The target was a helix-turn-helix transcriptional regulator from Aromatoleum.

Target sequence: MDTAMHEAATSKVITLSPQAEAAIVFWSAPMDSMHTAQTVCAVTGMAFNTLTNWRSQGEGPKSVRRGGRAYYRKSDVLAWMQGE

Starting nanobody, numbered sequentially along the chain: DVQLVESGGGLVNPGGSLRLSCAASGRTFGLLPMGWFRQAPGKEREFVVAIRGKRIIKDAVSLEGRFTISRDNAKNTVYLQINSLRPEDTAVYYCASTSNFGPRYLTYEEDYDYWGQGTLVTVSS

Structure prediction before any mutation:
Amino acid sequence: MDTAMHEAATSKVITLSPQAEAAIVFWSAPMDSMHTAQTVCAVTGMAFNTLTNWRSQGEGPKSVRRGGRAYYRKSDVLAWMQGE
Amino acid sequence: DVQLVESGGGLVNPGGSLRLSCAASGRTFGLLPMGWFRQAPGKEREFVVAIRGKRIIKDAVSLEGRFTISRDNAKNTVYLQINSLRPEDTAVYYCASTSNFGPRYLTYEEDYDYWGQGTLVTVSS
Repeated sequence: MDTAMHEAATSKVITLSPQAEAAIVFWSAPMDSMHTAQTVCAVTGMAFNTLTNWRSQGEGPKSVRRGGRAYYRKSDVLAWMQGE
Repeated sequence: DVQLVESGGGLVNPGGSLRLSCAASGRTFGLLPMGWFRQAPGKEREFVVAIRGKRIIKDAVSLEGRFTISRDNAKNTVYLQINSLRPEDTAVYYCASTSNFGPRYLTYEEDYDYWGQGTLVTVSS
């Protein structure tokens, strides 16, 4: 269970950081959901520049571009984290 | 937060084998990188082997093939199998983990945020 989600469910109202909110959205979303680079950074702990540089080198999670922006499928992010 | 507890250390004869365990608790989905380090008496702590997903990361210590890392996601446990034990393998063995997938190599202590207390392996002579 995500600690940030547990804390919000069991105590007084807690203001979550944007990173914590993004991680909660990601982990609760369907496997085929699409996420921004900022969400991927929140989930993986990678700096934005690290993720961008890895993408330009053909590394990191698979991405698709739409309208000049990179998007990441949840299942592809998880596969990359598992080394697939 | 991730908590790590090592076990399985002990006294063994040269040529023997040991399997060390590292049980993880807290926010673990079986995805977090995990590594083993060791510190021999009077020496700096050194990297042994790590696992990220299905990828195994080795360095000089583990390249001989005497050290095998594996993971049981159902038990949130990582294992270090040490075969053909030698006196120079005598050390405190530490399990480590991180929630940051940014480090490419995972061979440095600073790549890891969470550390176990260590388990002592003594190889008699």

Nothing was measured in the lab: structures and outcomes alike were computed predictions.

## Mutant 1: all three loops

The binder took F29→L in CDR1, R55→K in CDR2, and T98→V and P103→V in CDR3. None of the old residues touched the target consistently. Against the starting design, the set was predicted to make a better binder, and it became the running best. K55 now grazed the target's G83 and V103 its W54, while L29 and V98 made no lasting contact. Such light touches hardly explained the gain, and no single edit could be credited.

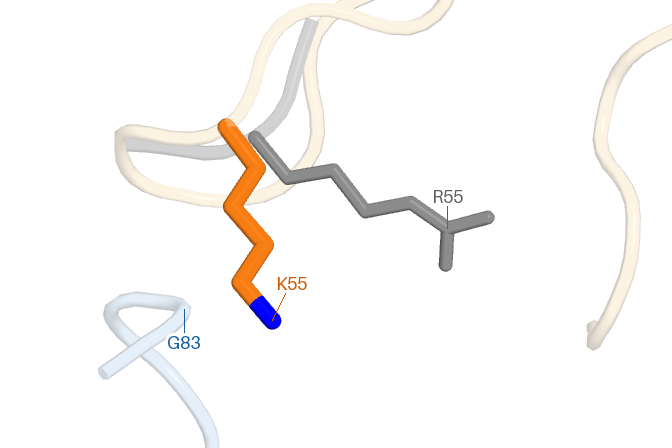
R55→K beside target G83, with the old side chain gray, the new one orange and the target blue. Each close-up shows one of several predicted models, with close polar atoms joined by dashes; only those that persist from model to model count as bonds in the text.

## Mutant 2: positions 52, 101 and 104

R52→D in CDR2 came with F101→L and R104→K in CDR3. R52 had brushed target Q82 and G83. F101 had shared a backbone hydrogen bond with target T44 and rested against T44, W80 and M81. R104 had lain against target W54, with a hydrogen bond to Q57 and a salt bridge to E59. In the prediction, this variant performed far worse than the running best and was dropped. It could not be placed reliably on the target. Losing the aromatic ring, losing the guanidinium at 104 or reversing the charge at 52 could each have been responsible.

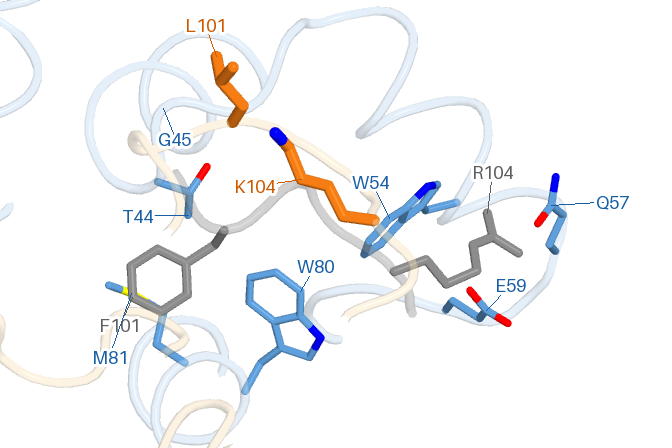
F101→L and R104→K, laid onto the earlier pose, with target T44, W54, Q57, E59, W80 and M81.

## Mutant 3: positions 31, 55, 100 and 101

The edits were L31→G, K55→H, N100→V and F101→M. On the target, CDR1's L31 had leaned on M81 and Q82, K55 had grazed G83, N100 had covered G45, and F101 had met T44, W80 and M81. Carrying these edits, the binder was severely impaired in predicted binding, and none was kept. No dependable pose emerged, perhaps because several contacts were disturbed together.

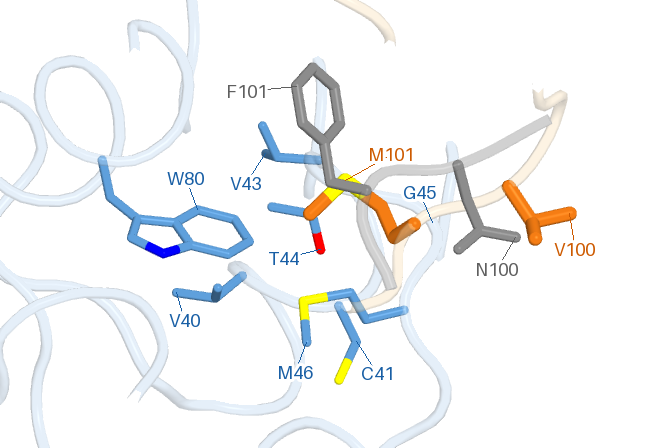
F101→M and N100→V, laid onto the earlier pose, near target T44, G45, M46 and W80.

## Mutant 4: R52→K and D113→A

R52→K replaced a residue that skimmed target Q82 and G83, and D113→A removed a CDR3 carboxylate with no stable contact. Against the running best, the pair was predicted to give a better binder, and both were carried forward. K52 lightly touched target W80 through G83, while A113 stayed uninvolved. The lysine may have fitted better here, or the alanine may have acted indirectly through CDR3.

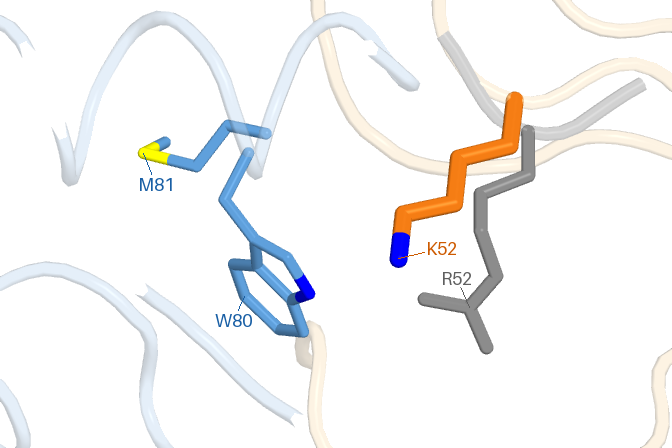
R52→K beside target W80 and M81.

## Mutant 5: S99→A

S99→A changed a CDR3 residue that had no persistent contact with the target. As modelled, the variant performed better than the running best and replaced it. A99 made no such contact either, so the contacts did not explain this gain, although it belonged to one edit. Removing the hydroxyl may have favored the loop shape that presented N100 and F101.

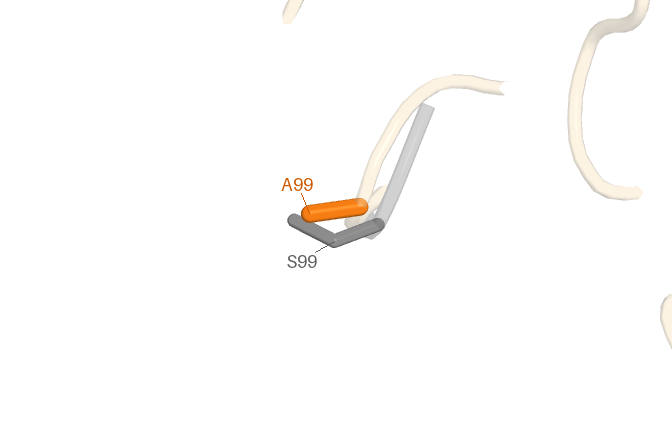
S99→A, with no target residue close enough to be drawn.

## Mutant 6: positions 31, 100, 106 and 108

L31→V in CDR1 joined N100→D, L106→Y and Y108→R in CDR3. L31 had rested on target M81 and Q82, N100 had lain against target G45 and hydrogen-bonded to its backbone, and the other two had no regular partners. With these edits the binder improved in predicted binding, and all four were kept. V31 let go of the target, D100 stayed against G45 without the hydrogen bond, and Y106 and R108 gained no contacts. Elsewhere, binder K52 acquired a hydrogen bond to the backbone of target W80, which may have offset the losses.

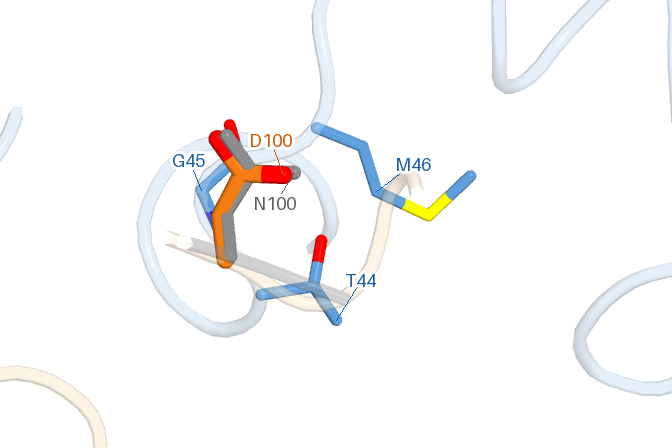
N100→D beside target T44, G45 and M46.

## Mutant 7: G102→Y

G102→Y replaced a CDR3 glycine that lightly touched target M46, T50 and W54. Against the running best, it was predicted to leave a far poorer binder and was discarded. The nanobody no longer had a credible placement. Most likely there was no room for a ring here, or the loop needed a backbone conformation that glycine adopts easily.

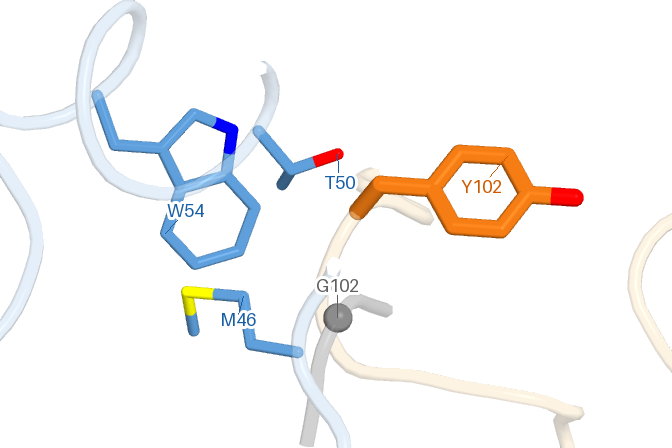
G102→Y beside target M46, T50 and W54.

## Mutant 8: positions 53 and 101 to 103

G53→S in CDR2 accompanied F101→W, G102→R and V103→T. On the target, G53 had brushed M81 and Q82, F101 had nestled among T44, M46, W80 and M81, and G102 and V103 had both grazed W54. The variant was computed to perform far worse than the running best and was set aside. Its binding mode was uncertain. Given mutant 7, losing G102 might have been enough, so the tryptophan could not be judged separately.

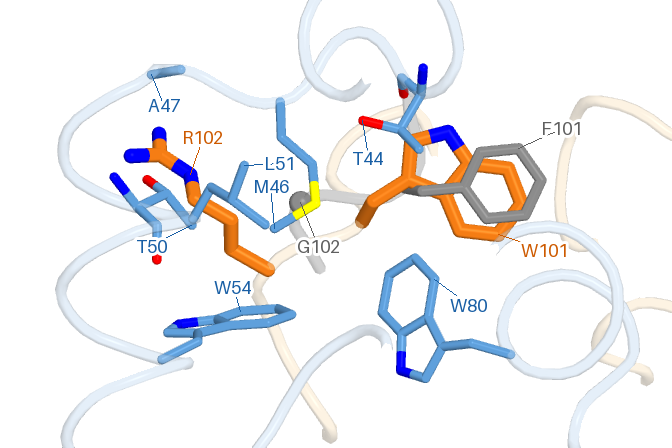
F101→W and G102→R, laid onto the earlier pose, near target T44, M46, T50, W54 and W80.

## Mutant 9: L29→Q

L29→Q put an amide in place of a CDR1 leucine with no lasting target contact. Carrying it, the binder was essentially unchanged in predicted binding, and leucine stayed. Q29 did form a hydrogen bond to the backbone of target G45, but that bond may only have repaid the cost of taking the amide out of water.

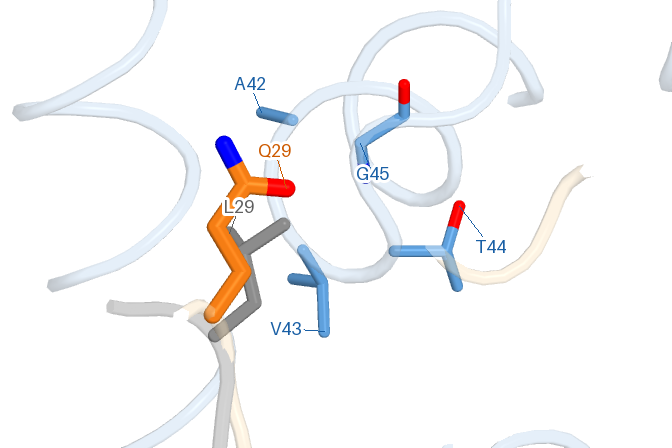
L29→Q beside target A42, V43, T44 and G45.

## Mutant 10: L29→T

L29→T gave the same unengaged position a small polar side chain. Against the running best, it was predicted to leave binding about the same and was not adopted. T29 just reached target V43 and T44, probably too lightly to matter.

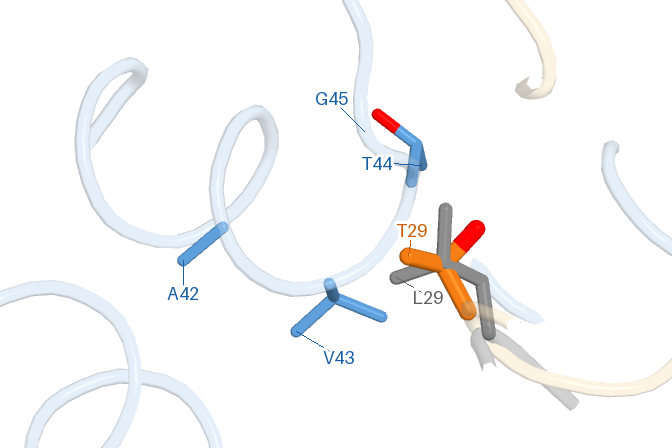
L29→T beside target A42, V43, T44 and G45.

## Mutant 11: positions 29 and 101 to 103

L29→F came with F101→L, G102→Q and V103→E. L29 had no firm partner, whereas the CDR3 trio had spanned the target from W80 and M81 across T44 and M46 to W54. In the prediction, the variant performed far worse than the running best and was dropped. No trustworthy pose remained. The CDR3 edits were the likelier cause, since they removed both the ring and the glycine and put a charge near the target's tryptophan 54.

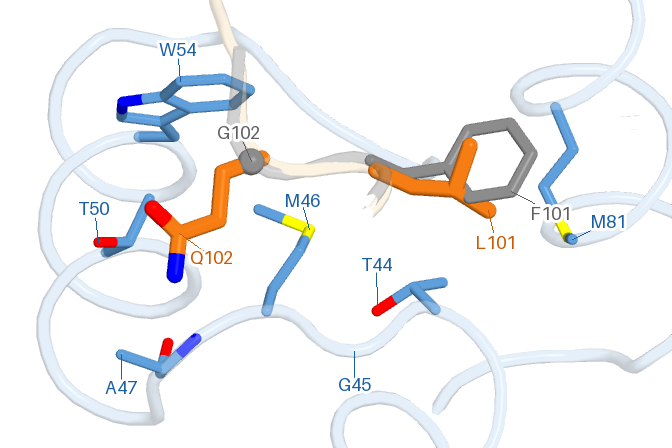
F101→L and G102→Q, laid onto the earlier pose, near target T44, M46, T50, W54 and M81.

## Mutant 12: L29→V and D100→G

L29→V changed the idle CDR1 leucine, and D100→G removed a side chain at the contact with target G45. With this pair, the binder was greatly impaired in predicted binding, and neither edit was kept. It found no well-defined position. Since position 29 had tolerated glutamine and threonine, suspicion fell on G100, which may have loosened the loop beside F101.

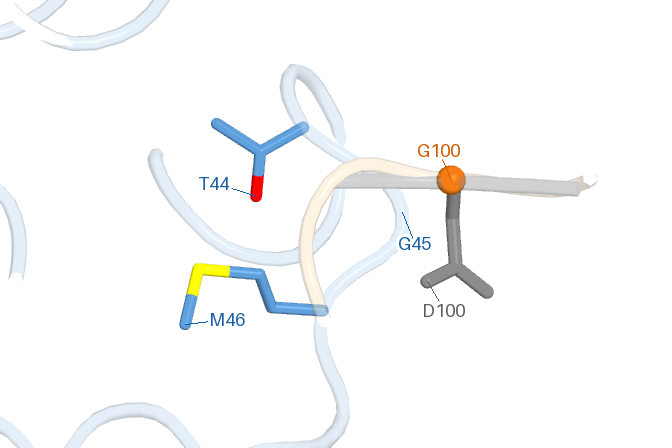
D100→G beside target T44, G45 and M46.

## Mutant 13: positions 29, 52 and 100

L29→F, K52→R and D100→N each restored a starting residue. L29 had been unengaged, K52 had bonded to the backbone of target W80 and leaned on M81 and G83, and D100 had covered target G45. Against the running best, the trio was predicted to make a better binder and was carried forward.

F29 now lay across target V43, T44 and G45. R52 kept the backbone bond and rested on target W80 and G83, and N100 regained its hydrogen bond to G45, plausibly because an amide can donate to a carbonyl where a carboxylate cannot. The credit could not be divided. F29 had lacked these contacts at the start, which suggested that the intervening edits had changed how CDR1 met the target.

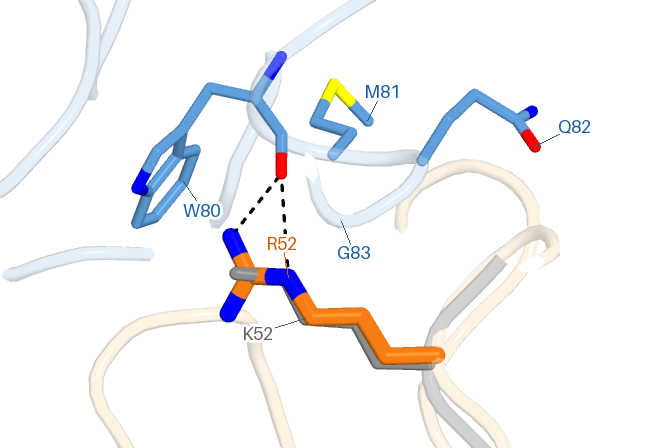
K52→R beside target W80, M81, Q82 and G83.

## Mutant 14: R52→N and F101→Y

R52→N shortened the residue bonded to target W80's backbone, and F101→Y added a hydroxyl to the ring seated against target T44, W80 and M81. As modelled, the variant performed far worse than the running best and was rejected. It could not be docked with any certainty. Asparagine may have been too short to reach, or the hydroxyl may have suited that largely nonpolar patch poorly.

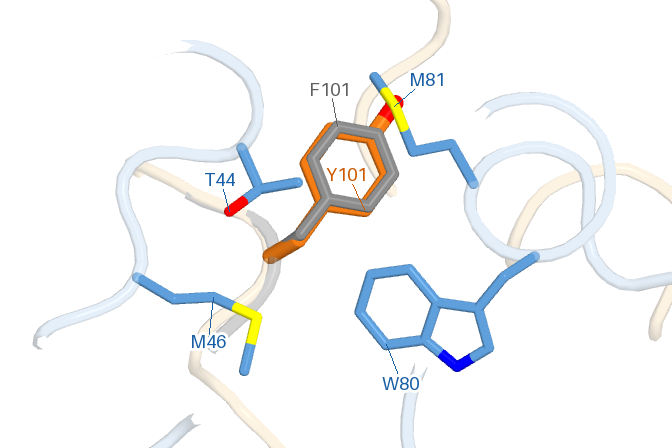
F101→Y among target T44, M46, W80 and M81.

## Mutant 15: positions 30, 102 and 103

G30→T in CDR1 was combined with G102→L and V103→I. G30 had no regular contact, G102 had skimmed target M46, T50 and W54, and V103 had brushed that same tryptophan. Carrying these edits, the binder was severely impaired in predicted binding, and the running best stood. No reliable complex formed, again consistent with a need for glycine at 102.

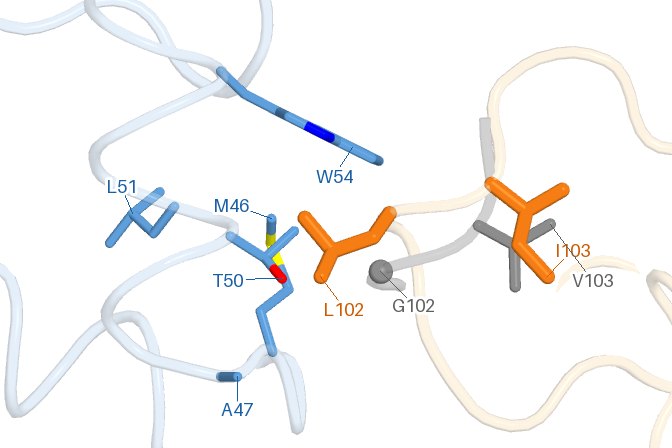
G102→L and V103→I, laid onto the earlier pose, near target M46, T50 and W54.

## Mutant 16: positions 52 to 54 and 103

R52→L, G53→A and K54→D rewrote part of CDR2, alongside V103→P. R52 and K54 had hydrogen-bonded to the target's backbone at W80 and Q82, respectively, while G53 had grazed its M81 and Q82, and V103 its W54. Against the running best, the set was predicted to leave a much poorer binder and was discarded. The pose became uncertain. The starting design had accommodated P103, so CDR2 was the likelier culprit, not least because a leucine side chain cannot donate a hydrogen bond.

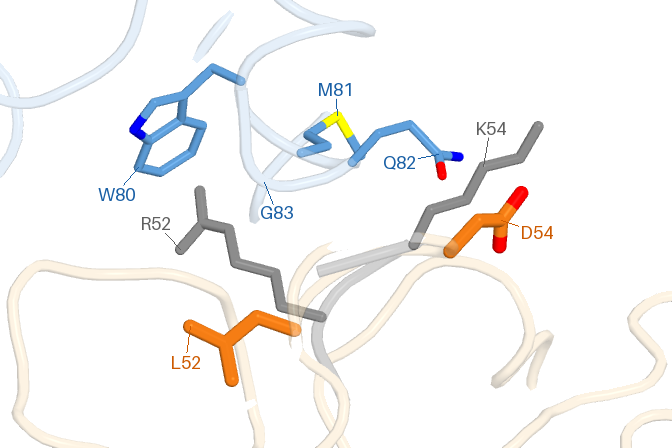
R52→L and K54→D, laid onto the earlier pose, near target W80 through G83.

## Mutant 17: positions 29, 52, 55 and 100

The edits were F29→Y, R52→S, K55→G and N100→L. On the target, F29 had covered V43 through G45, R52 had bonded to W80, K55 had leaned on G83, and N100 had bonded to G45. The variant was computed to perform far worse than the running best and was not kept. It had no convincing placement, possibly because the edits weakened its hold on both target segments at once.

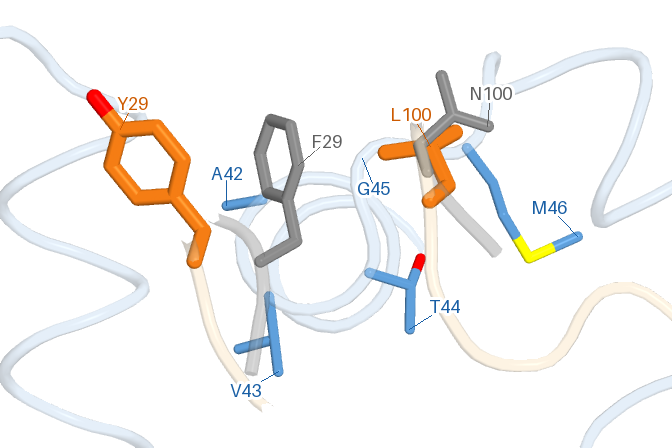
N100→L and F29→Y, laid onto the earlier pose, near target A42 through M46.

## Mutant 18: G30→Y and N100→H

G30→Y added a ring at an unengaged CDR1 position, and N100→H replaced the residue bonded to target G45. With both, the binder was greatly impaired in predicted binding, and they were dropped. Y30 settled against target W27, V43 and M81, but H100 touched G45 without the hydrogen bond, and binder F29 lost target T44 and G45. The new packing apparently did not repay those losses.

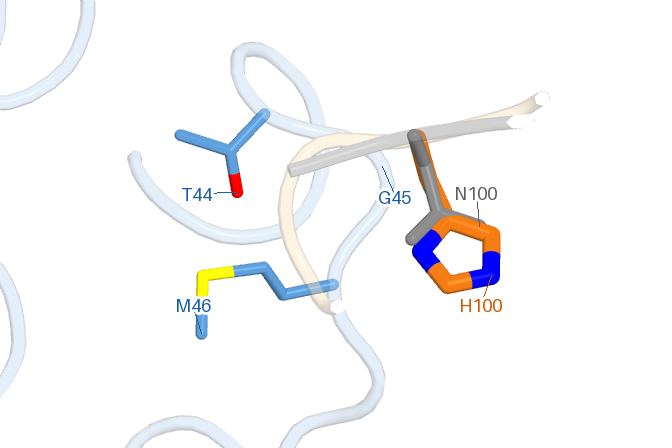
N100→H beside target T44, G45 and M46.

## What the predictions favored

The overall best was mutant 13, predicted to bind far better than the start, with a confidently modelled interface. It differed from the start by L31→V, R55→K, T98→V, S99→A, P103→V, L106→Y, Y108→R and D113→A.

Final sequence: DVQLVESGGGLVNPGGSLRLSCAASGRTFGVLPMGWFRQAPGKEREFVVAIRGKKIIKDAVSLEGRFTISRDNAKNTVYLQINSLRPEDTAVYYCASVANFGVRYYTREEDYAYWGQGTLVTVSS

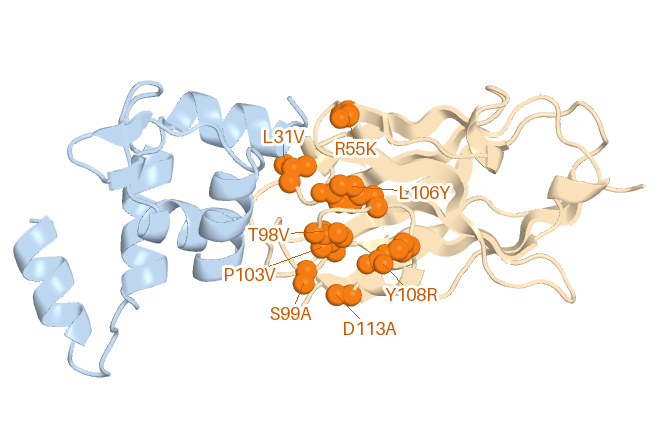
The final complex, with the target pale blue, the binder pale orange and side chains that differ from the start as orange spheres.

The predictions favored a binder that engaged both the target's V43 to G45 and its W80 to G83. Phenylalanine at binder position 101 bridged those segments. On one side, a phenyl ring at 29 and an asparagine amide at 100 met the first segment. On the other, a long, basic hydrogen-bond donor at 52, the backbone of K54 and a lysine at 55 met the second. Arginine at 104 added packing and polar contacts with target W54, Q57 and E59. Most net changes lay outside these contacts, and only alanine at 99 was shown to help by itself.

The clearest thing to avoid was a bulky replacement for G102. Every mutant that replaced F101, removed the positive charge at 52, or put anything but asparagine or aspartate at 100 was also predicted to bind far worse, although those edits always came with others. New contacts alone were no guarantee of better predicted binding, particularly when existing ones were lost in exchange.